Q: The target is a bacterial DUF86 domain-containing protein: MRKEDIQTKIDAIFDNHEKLKFFSSKTYEEFTADFRNIDSALHRLQTSIQALLDIGSYIIASLGLRTPNTNAEIIDILNEAGYIPKDQVEKYKKMSQFRNRIVHLYNHIDTEMLYDILMNELDDIKEFYASLLNIIKQHE

The starting minibinder is: SRIEIVKKFIRIFKKAENALLDEYDKHFNEFDEDDDEYSDEEKEAFRLFVAIYAIVADVHSGLKALLKALEEEEAAQ

Folding the sequences together gives this model.
């Protein structure tokens, strides 16, 4: 496994994180005053979580682990193999569930819930990213 | 007061929306409309769920906008 094989995913996560942090520096009123902020935040959350799941899938395939049937199963497989601690599984599966909500329910995502994610949950994305990079480094 | 009435219905519709999201997470979260393994009935159930959720979410959003308008009126007095 090599970091270079997933560099496009890494670049997307990093760029999205910078833009999402910029939104988290706004008040709720400033954030919701422009629909473009809401649209950009939803897009960047969705693409960041998808990039994390794609990296997870790359790891699974590279290690010859069982093939996931769903995005949430990517996290289960990595836990079964001993790479993700049990106490993180539900948090990362909730990220996958939220990504699916954005895809399915985009125009009806509650803006208060979205802002709460921006204020309180961006570090969870960074944590998941760090966990996946650690696995790749172990097998370089 | 008008504000308290609107706040009451915001709580009711937020609770309904959360209950629908729990049903979504149980039954539809991993659904893929492009997957031919799903029957037409399952695809129709998913689309109906999304339509029902959209109605409830739109009411919730509209009540929050109404609350904001009422609060601005009161602050201007």
């Amino acid at each position: 496994m090599r970091k270079e094989d997933i560099q496009t995913k890494i670049d997307a996560i990093f760029d999205n994180h910078e833009k999402l942090k910029f939104f988290s520096s706004k008040t709720y009123e400033e954030f919701t005053a422009d629909f473009r902020n809401i649209d950009s935040a939803l897009h960047r959350l969705q693409t960041s979580i998808q990039a994390l799941l794609d990296i997870g899938s790359y790891i699974i395939a590279s290690l010859g682990l069982r093939t996931p049937n769903t995005n949430a199963e990517i996290i289960d497989i990595l836990n079964e193999a001993g790479y993700i601690p049990k106490d993180q599984v539900e948090k990362y599966k909730k990220m996958s569930q939220f990504r699916n909500r954005i895809v399915h329910l985009y125009n009806h995502i509650d803006t208060e819930m979205l802002y709460d994610i921006l204020m309180n949950e961006l570090d969870d994305i960074k944590e998941f990213y760090a966990s996946l990079l650690n696995i790749i480094k172990q097998h370089e | 007061s008008r504000i308290e009435i609107v706040k009451k219905f915001i709580r009711i519709f937020k609770k309904a929306e959360n209950a629908l999201l729990d049903e979504y997470d149980k039954h539809f979260n991993e659904f893929d409309e492009d997957d031919d393994e799903y029957s037409d009935e399952e695809k129709e159930a998913f689309r109906l769920f999304v339509a029902i959720y959209a109605i409830v979410a739109d009411v919730h959003s509209g009540l929050k906008a109404l609350l904001k308008a009422l609060e601005e009126e009161e602050a201007a007095q």

A: All structures and outcomes here come from computational prediction rather than measurement.

Q: What happens to binding when the binder takes Asn29Phe, Glu30Gln and Lys64Asp?

A: It likely falls sharply. In the starting binder, loop residue Asn29 hydrogen-bonds to target Gln97 and Asn100, Glu30 rests against target Thr70, and Lys64 in helix 2 forms a salt bridge with target Asp110. Phenylalanine lacks a polar side chain and aspartate could repel Asp110, but the variant cannot be placed reliably, so the cause is uncertain.

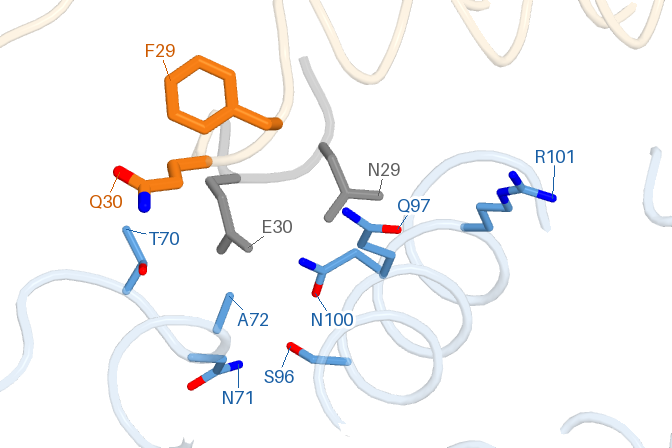
Asn29Phe and Glu30Gln overlaid on the earlier pose near target Thr70, Gln97 and Asn100, with old side chains gray, new ones orange and target residues blue. In every panel, a dashed line is a polar contact in that particular model; the text follows the consensus of the predictions, so the two can differ.

Q: Does the variant with Leu21Met, Phe46Tyr and Ala54Thr outperform the running best?

A: No, it is predicted to underperform. The original side chains lie against target Arg101, His104 and His108, respectively. Longer or more polar replacements may disturb that packing, though no dependable pose shows how.

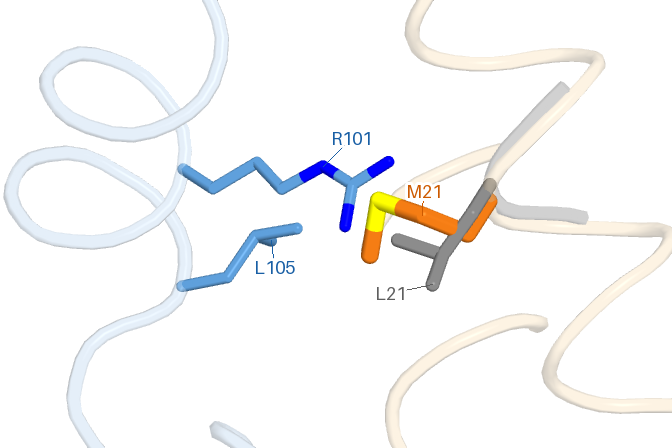
Leu21Met near target Arg101 and Leu105.

Q: Rate Asn29Asp with Ala54Ser and Asp58Ala: helps, hurts, or neutral?

A: Hurts, by prediction. In helix 2, Ala54 touches target His108 and Asp58 hydrogen-bonds to it. Alanine cannot supply that bond, but with the loop also changed and the pose uncertain, no single substitution takes the blame.

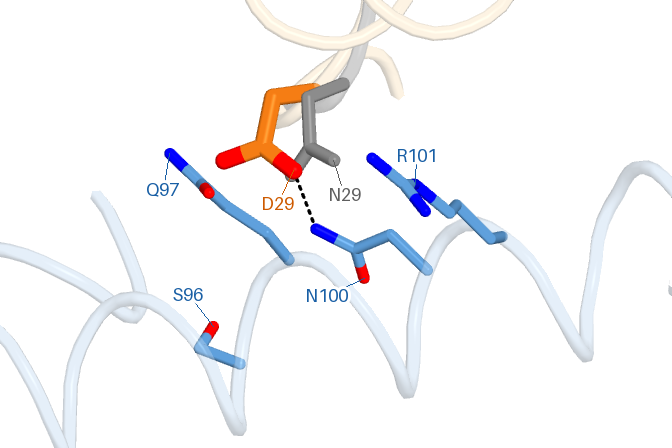
Asn29Asp near target Gln97 and Asn100.

Q: Does Ala57Lys weaken or strengthen the binder's grip?

A: It weakens the predicted grip. Ala57 in helix 2 sits against target His108. The variant has no trustworthy pose, but a long, charged lysine plausibly crowds a spot suited to a methyl group.

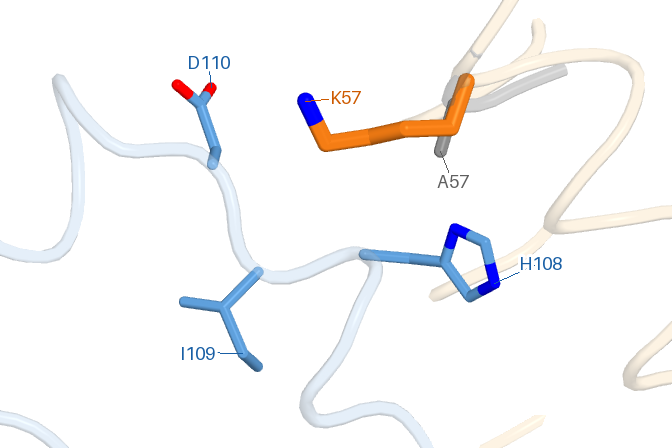
Ala57Lys near target His108, Ile109 and Asp110.

Q: Does Tyr53Phe leave affinity intact?

A: Yes, predicted affinity is about the same, and the starting design remains the running best. This helix 2 ring still covers target Leu105 and His108, losing only the hydroxyl's hydrogen bond to the His108 backbone. That bond appears dispensable.

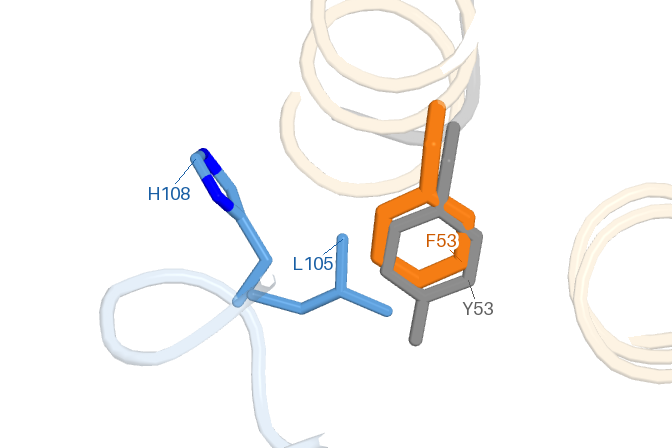
Tyr53Phe near target Leu105 and His108.

Q: What happens to binding in the Tyr24His variant?

A: It likely goes up, making this the running best. In helix 1, histidine gives up tyrosine's hydrogen bond to the target Asn100 backbone but keeps the one to His104. Its packing extends from target Arg101 and His104 to include Asn100 and Leu105, suggesting that the smaller polar ring fits more snugly.

Elsewhere, binder Asp25 meets target Gln97, and binder Lys64 gains a salt bridge to target Glu112. Binder Asn29 loses its bond to the Gln97 backbone, and binder Val50 eases off Leu105.

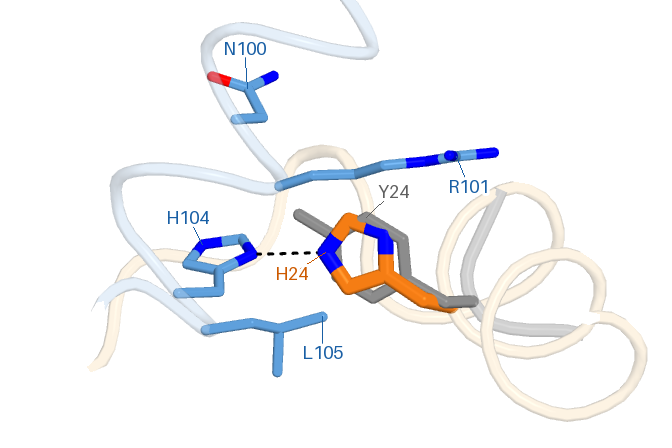
Tyr24His among target Asn100, Arg101, His104 and Leu105.

Q: Is it correct that Val50Glu outperforms the running best?

A: No, it underperforms in the prediction. Valine in helix 2 only grazes target His104 and Leu105, and glutamate grazes just His104. Although binder Asn29 regains its bond to target Gln97, a negative charge at position 50 may be unwelcome.

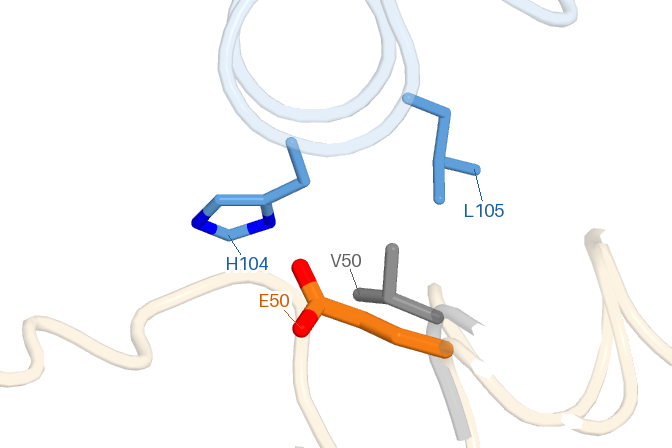
Val50Glu near target His104 and Leu105.

Q: Does Tyr53Met help, hurt, or make no difference?

A: It is expected to hurt. Methionine keeps contact with target Leu105 but loses both the packing and the hydrogen bond at target His108. Binder Ala57 and Asp58 also let go of His108, so an aromatic ring at 53 may hold this whole patch together.

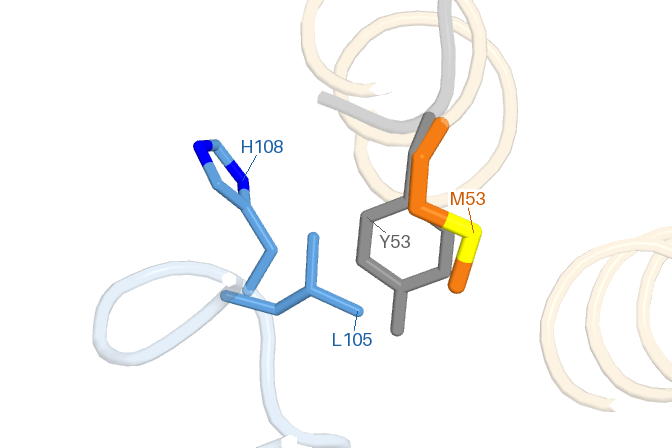
Tyr53Met near target Leu105 and His108.

Q: Do Asp25Gln and Glu30Gln together weaken or strengthen the grip?

A: They weaken the modelled grip greatly, leaving no reliable pose. Asp25 in helix 1 normally forms a salt bridge with target Arg101, while binder Glu30 touches target Thr70. Neutralizing both acids may remove an electrostatic anchor, though their separate effects are unresolved here.

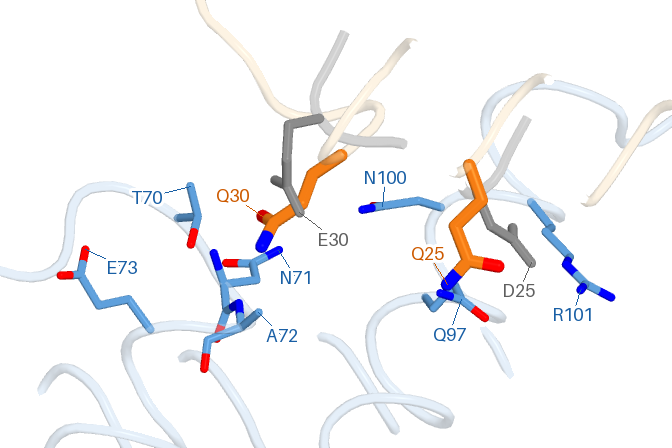
Asp25Gln and Glu30Gln overlaid on the earlier pose near target Thr70, Gln97 and Arg101.

Q: Does Asn29His preserve affinity?

A: No, computed affinity drops. The binder's loop keeps its backbone hydrogen bond to target Asn100, but position 29 no longer leans on target Gln97. A ring may fit here less well than a compact side chain.

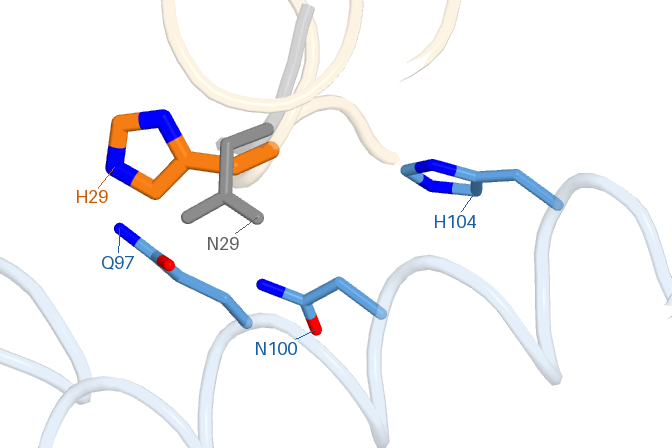
Asn29His near target Gln97, Asn100 and His104.

Q: What happens to binding with Phe31Met and Tyr53Phe together?

A: It likely rises, and both substitutions enter the running best. Loop position 31 keeps its backbone hydrogen bond to target His104. Binder Phe53 stays against target Leu105 and His108 without the hydroxyl bond, and binder Asn29 regains its bond to the target Gln97 backbone. These contacts do not clearly explain the gain, and Phe31Met is not tested alone.

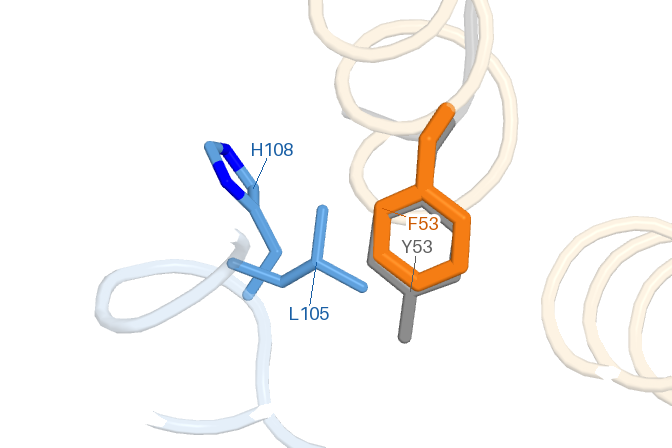
Tyr53Phe beside target Leu105 and His108.

Q: Does the variant with Glu17Tyr, Asn29Asp and Val50Lys beat the running best?

A: Yes, it is predicted to, and all three are carried forward. Glu17 in helix 1 places a negative charge near target Asp110. Tyrosine removes that charge, lies against Asp110 and hydrogen-bonds to the backbones of target His108 and Asp110. Binder Leu21 also gains contact with target Met113.

Binder Asp29 keeps the bonds to target Asn100 but loses hold of Gln97, while binder Lys50, like valine, only skims the target. Relieving repulsion is a plausible explanation, but the credit belongs to the combination.

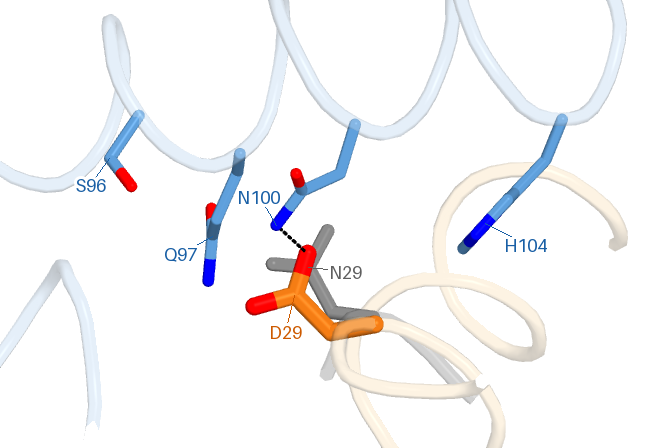
Asn29Asp near target Gln97, Asn100 and His104.

Q: Rate Asp25Gln alone: helps, hurts, or neutral?

A: Hurts, according to the prediction. Glutamine still touches target Gln97 but loses the salt bridge to target Arg101, which suggests that the charge is what matters.

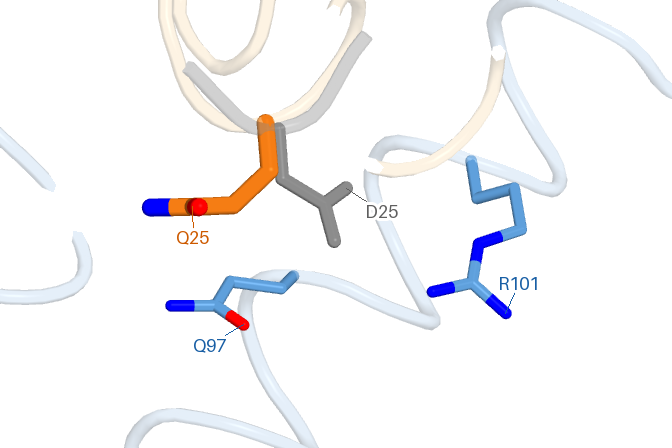
Asp25Gln near target Gln97 and Arg101.

Q: Do Tyr17His and Glu30Ser loosen or tighten the grip?

A: They likely loosen it. Histidine only brushes target His108 and Asp110, losing tyrosine's bonds to their backbones, and binder Leu21 parts from target Met113. Serine maintains the contact with target Thr70. Histidine may be too short, although serine could also contribute.

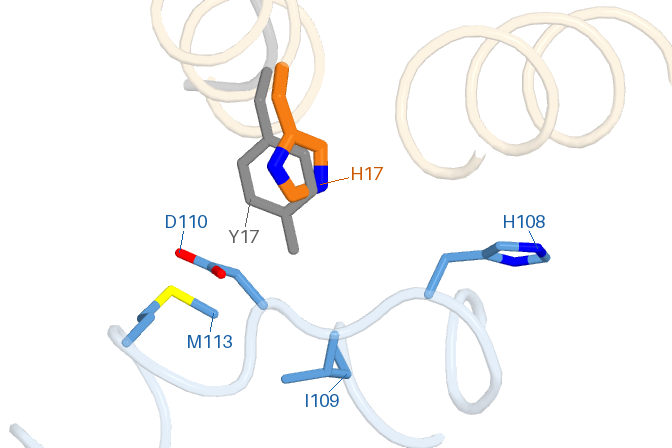
Tyr17His near target His108, Asp110 and Met113.

Q: Do His24Tyr, Asp25Glu and Lys50Glu leave affinity intact?

A: No, predicted affinity drops steeply, and no credible pose emerges. The variant undoes the favorable histidine beside target His104 and puts glutamate at 50, already unfavorable in place of valine. It also lengthens the acid paired with target Arg101. Any of these could contribute.

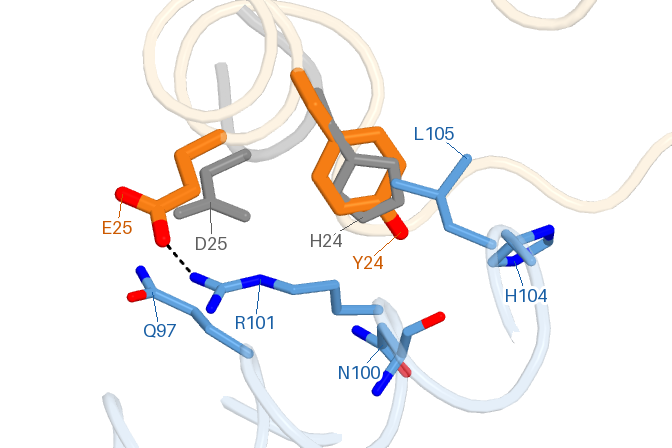
His24Tyr and Asp25Glu near target Gln97, Arg101 and His104.

Q: What happens to binding in the Phe13Tyr variant?

A: It likely stays put, and the substitution is not kept. Neither ring at this helix 1 position makes lasting contact with the target, so the added hydroxyl has no evident partner there.

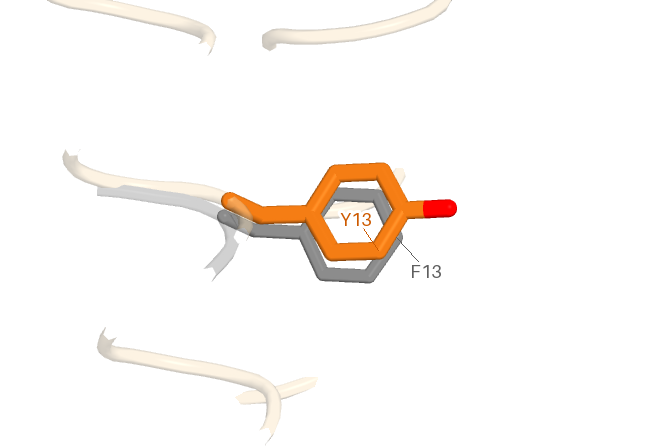
Phe13Tyr, with no target residue close enough to draw.

Q: Does Glu23Val with Ser61Ala outperform the running best?

A: No, predicted performance is on par, so the running best stands. Position 23 in helix 1 and position 61 in helix 2 have no consistent target contact before or after, which probably explains the tolerance.

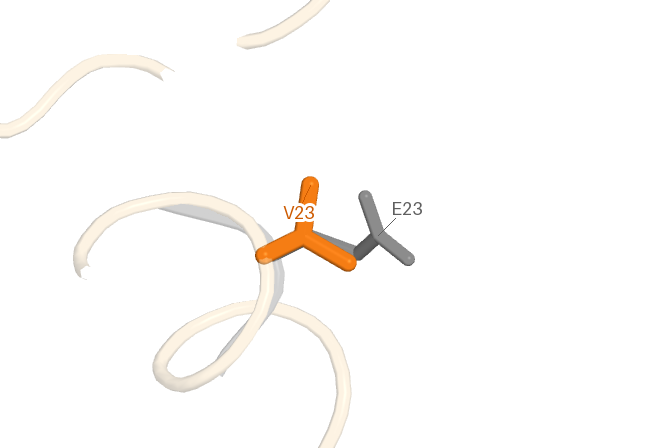
Glu23Val, with no target residue close enough to draw.

Q: How do Leu21Ile, Glu30Arg and Ala54Ile rate together?

A: They hurt predicted binding badly. Binder Ile21 keeps target Arg101 but loses Met113, while positions 30 and 54 still touch target Thr70 and His108, respectively. Altered branching, reversed charge or extra bulk could each cost something, but the contacts hardly explain so large a decline.

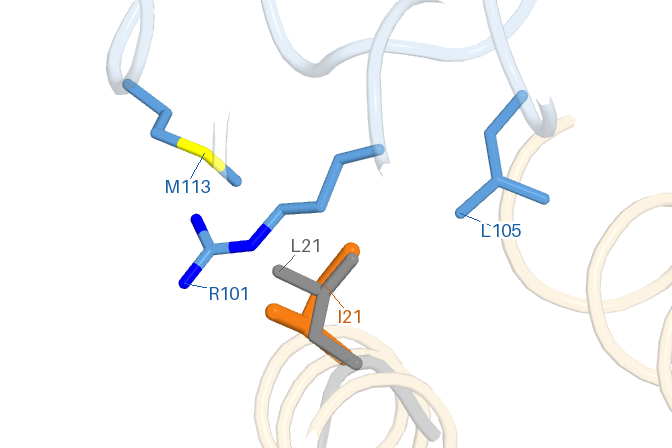
Leu21Ile near target Arg101, Leu105 and Met113.

Q: Does His27Asn weaken or strengthen the grip?

A: Neither, the computed grip is essentially unchanged, and histidine stays. This helix 1 position does not steadily engage the target with either side chain.

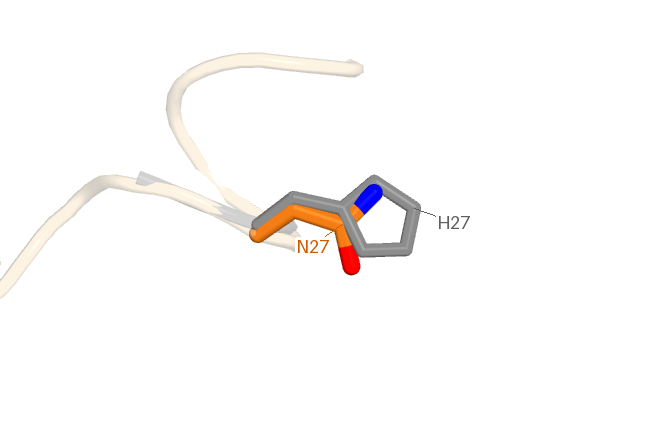
His27Asn, with no target residue close enough to draw.

Q: Which design comes out best overall?

A: The one carrying Glu17Tyr, Tyr24His, Asn29Asp, Phe31Met, Val50Lys and Tyr53Phe. It is predicted to bind far better than the start, with a confidently modelled interface.

Its sequence is: SRIEIVKKFIRIFKKAYNALLDEHDKHFDEMDEDDDEYSDEEKEAFRLFKAIFAIVADVHSGLKALLKALEEEEAAQ

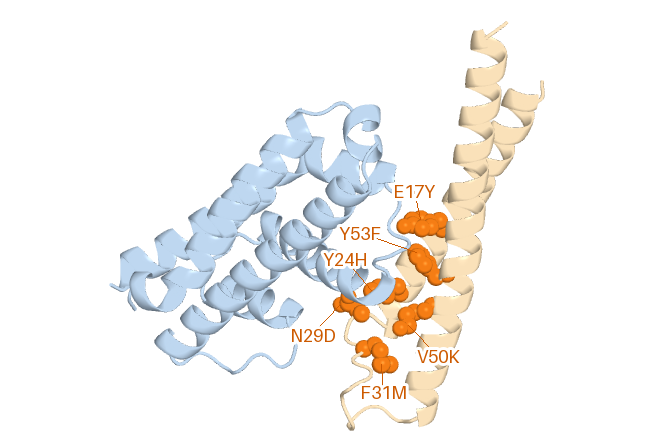
The final complex, with the target pale blue, the binder pale orange and side chains that differ from the start as orange spheres.

Q: What does this target want from a binder?

A: In helix 1, the predictions favor histidine at 24, nestled against target Asn100, Arg101, His104 and Leu105, and aspartate at 25 to pair with Arg101. They also favor tyrosine at 17, reaching the target backbone at His108 and Asp110, and leucine at 21 against target Arg101 and Met113, though that evidence comes from combined substitutions.

In the loop, they favor a compact polar residue at 29 facing target Asn100, with the backbone of 31 bonding to target His104.

In helix 2, they favor an aromatic ring at 53 over target Leu105 and His108, its hydroxyl optional. Small residues at 57 and probably 54 suit the space beside His108. The best design also retains Phe46 against target His104, Asp58 bonded to His108, and Lys64 paired with target Asp110 and Glu112, although none is tested alone.

The predictions argue against neutralizing 25, placing a ring at 29 or glutamate at 50, removing the ring at 53, and crowding target His108. Acidic side chains facing target Asp110 are probably best avoided too.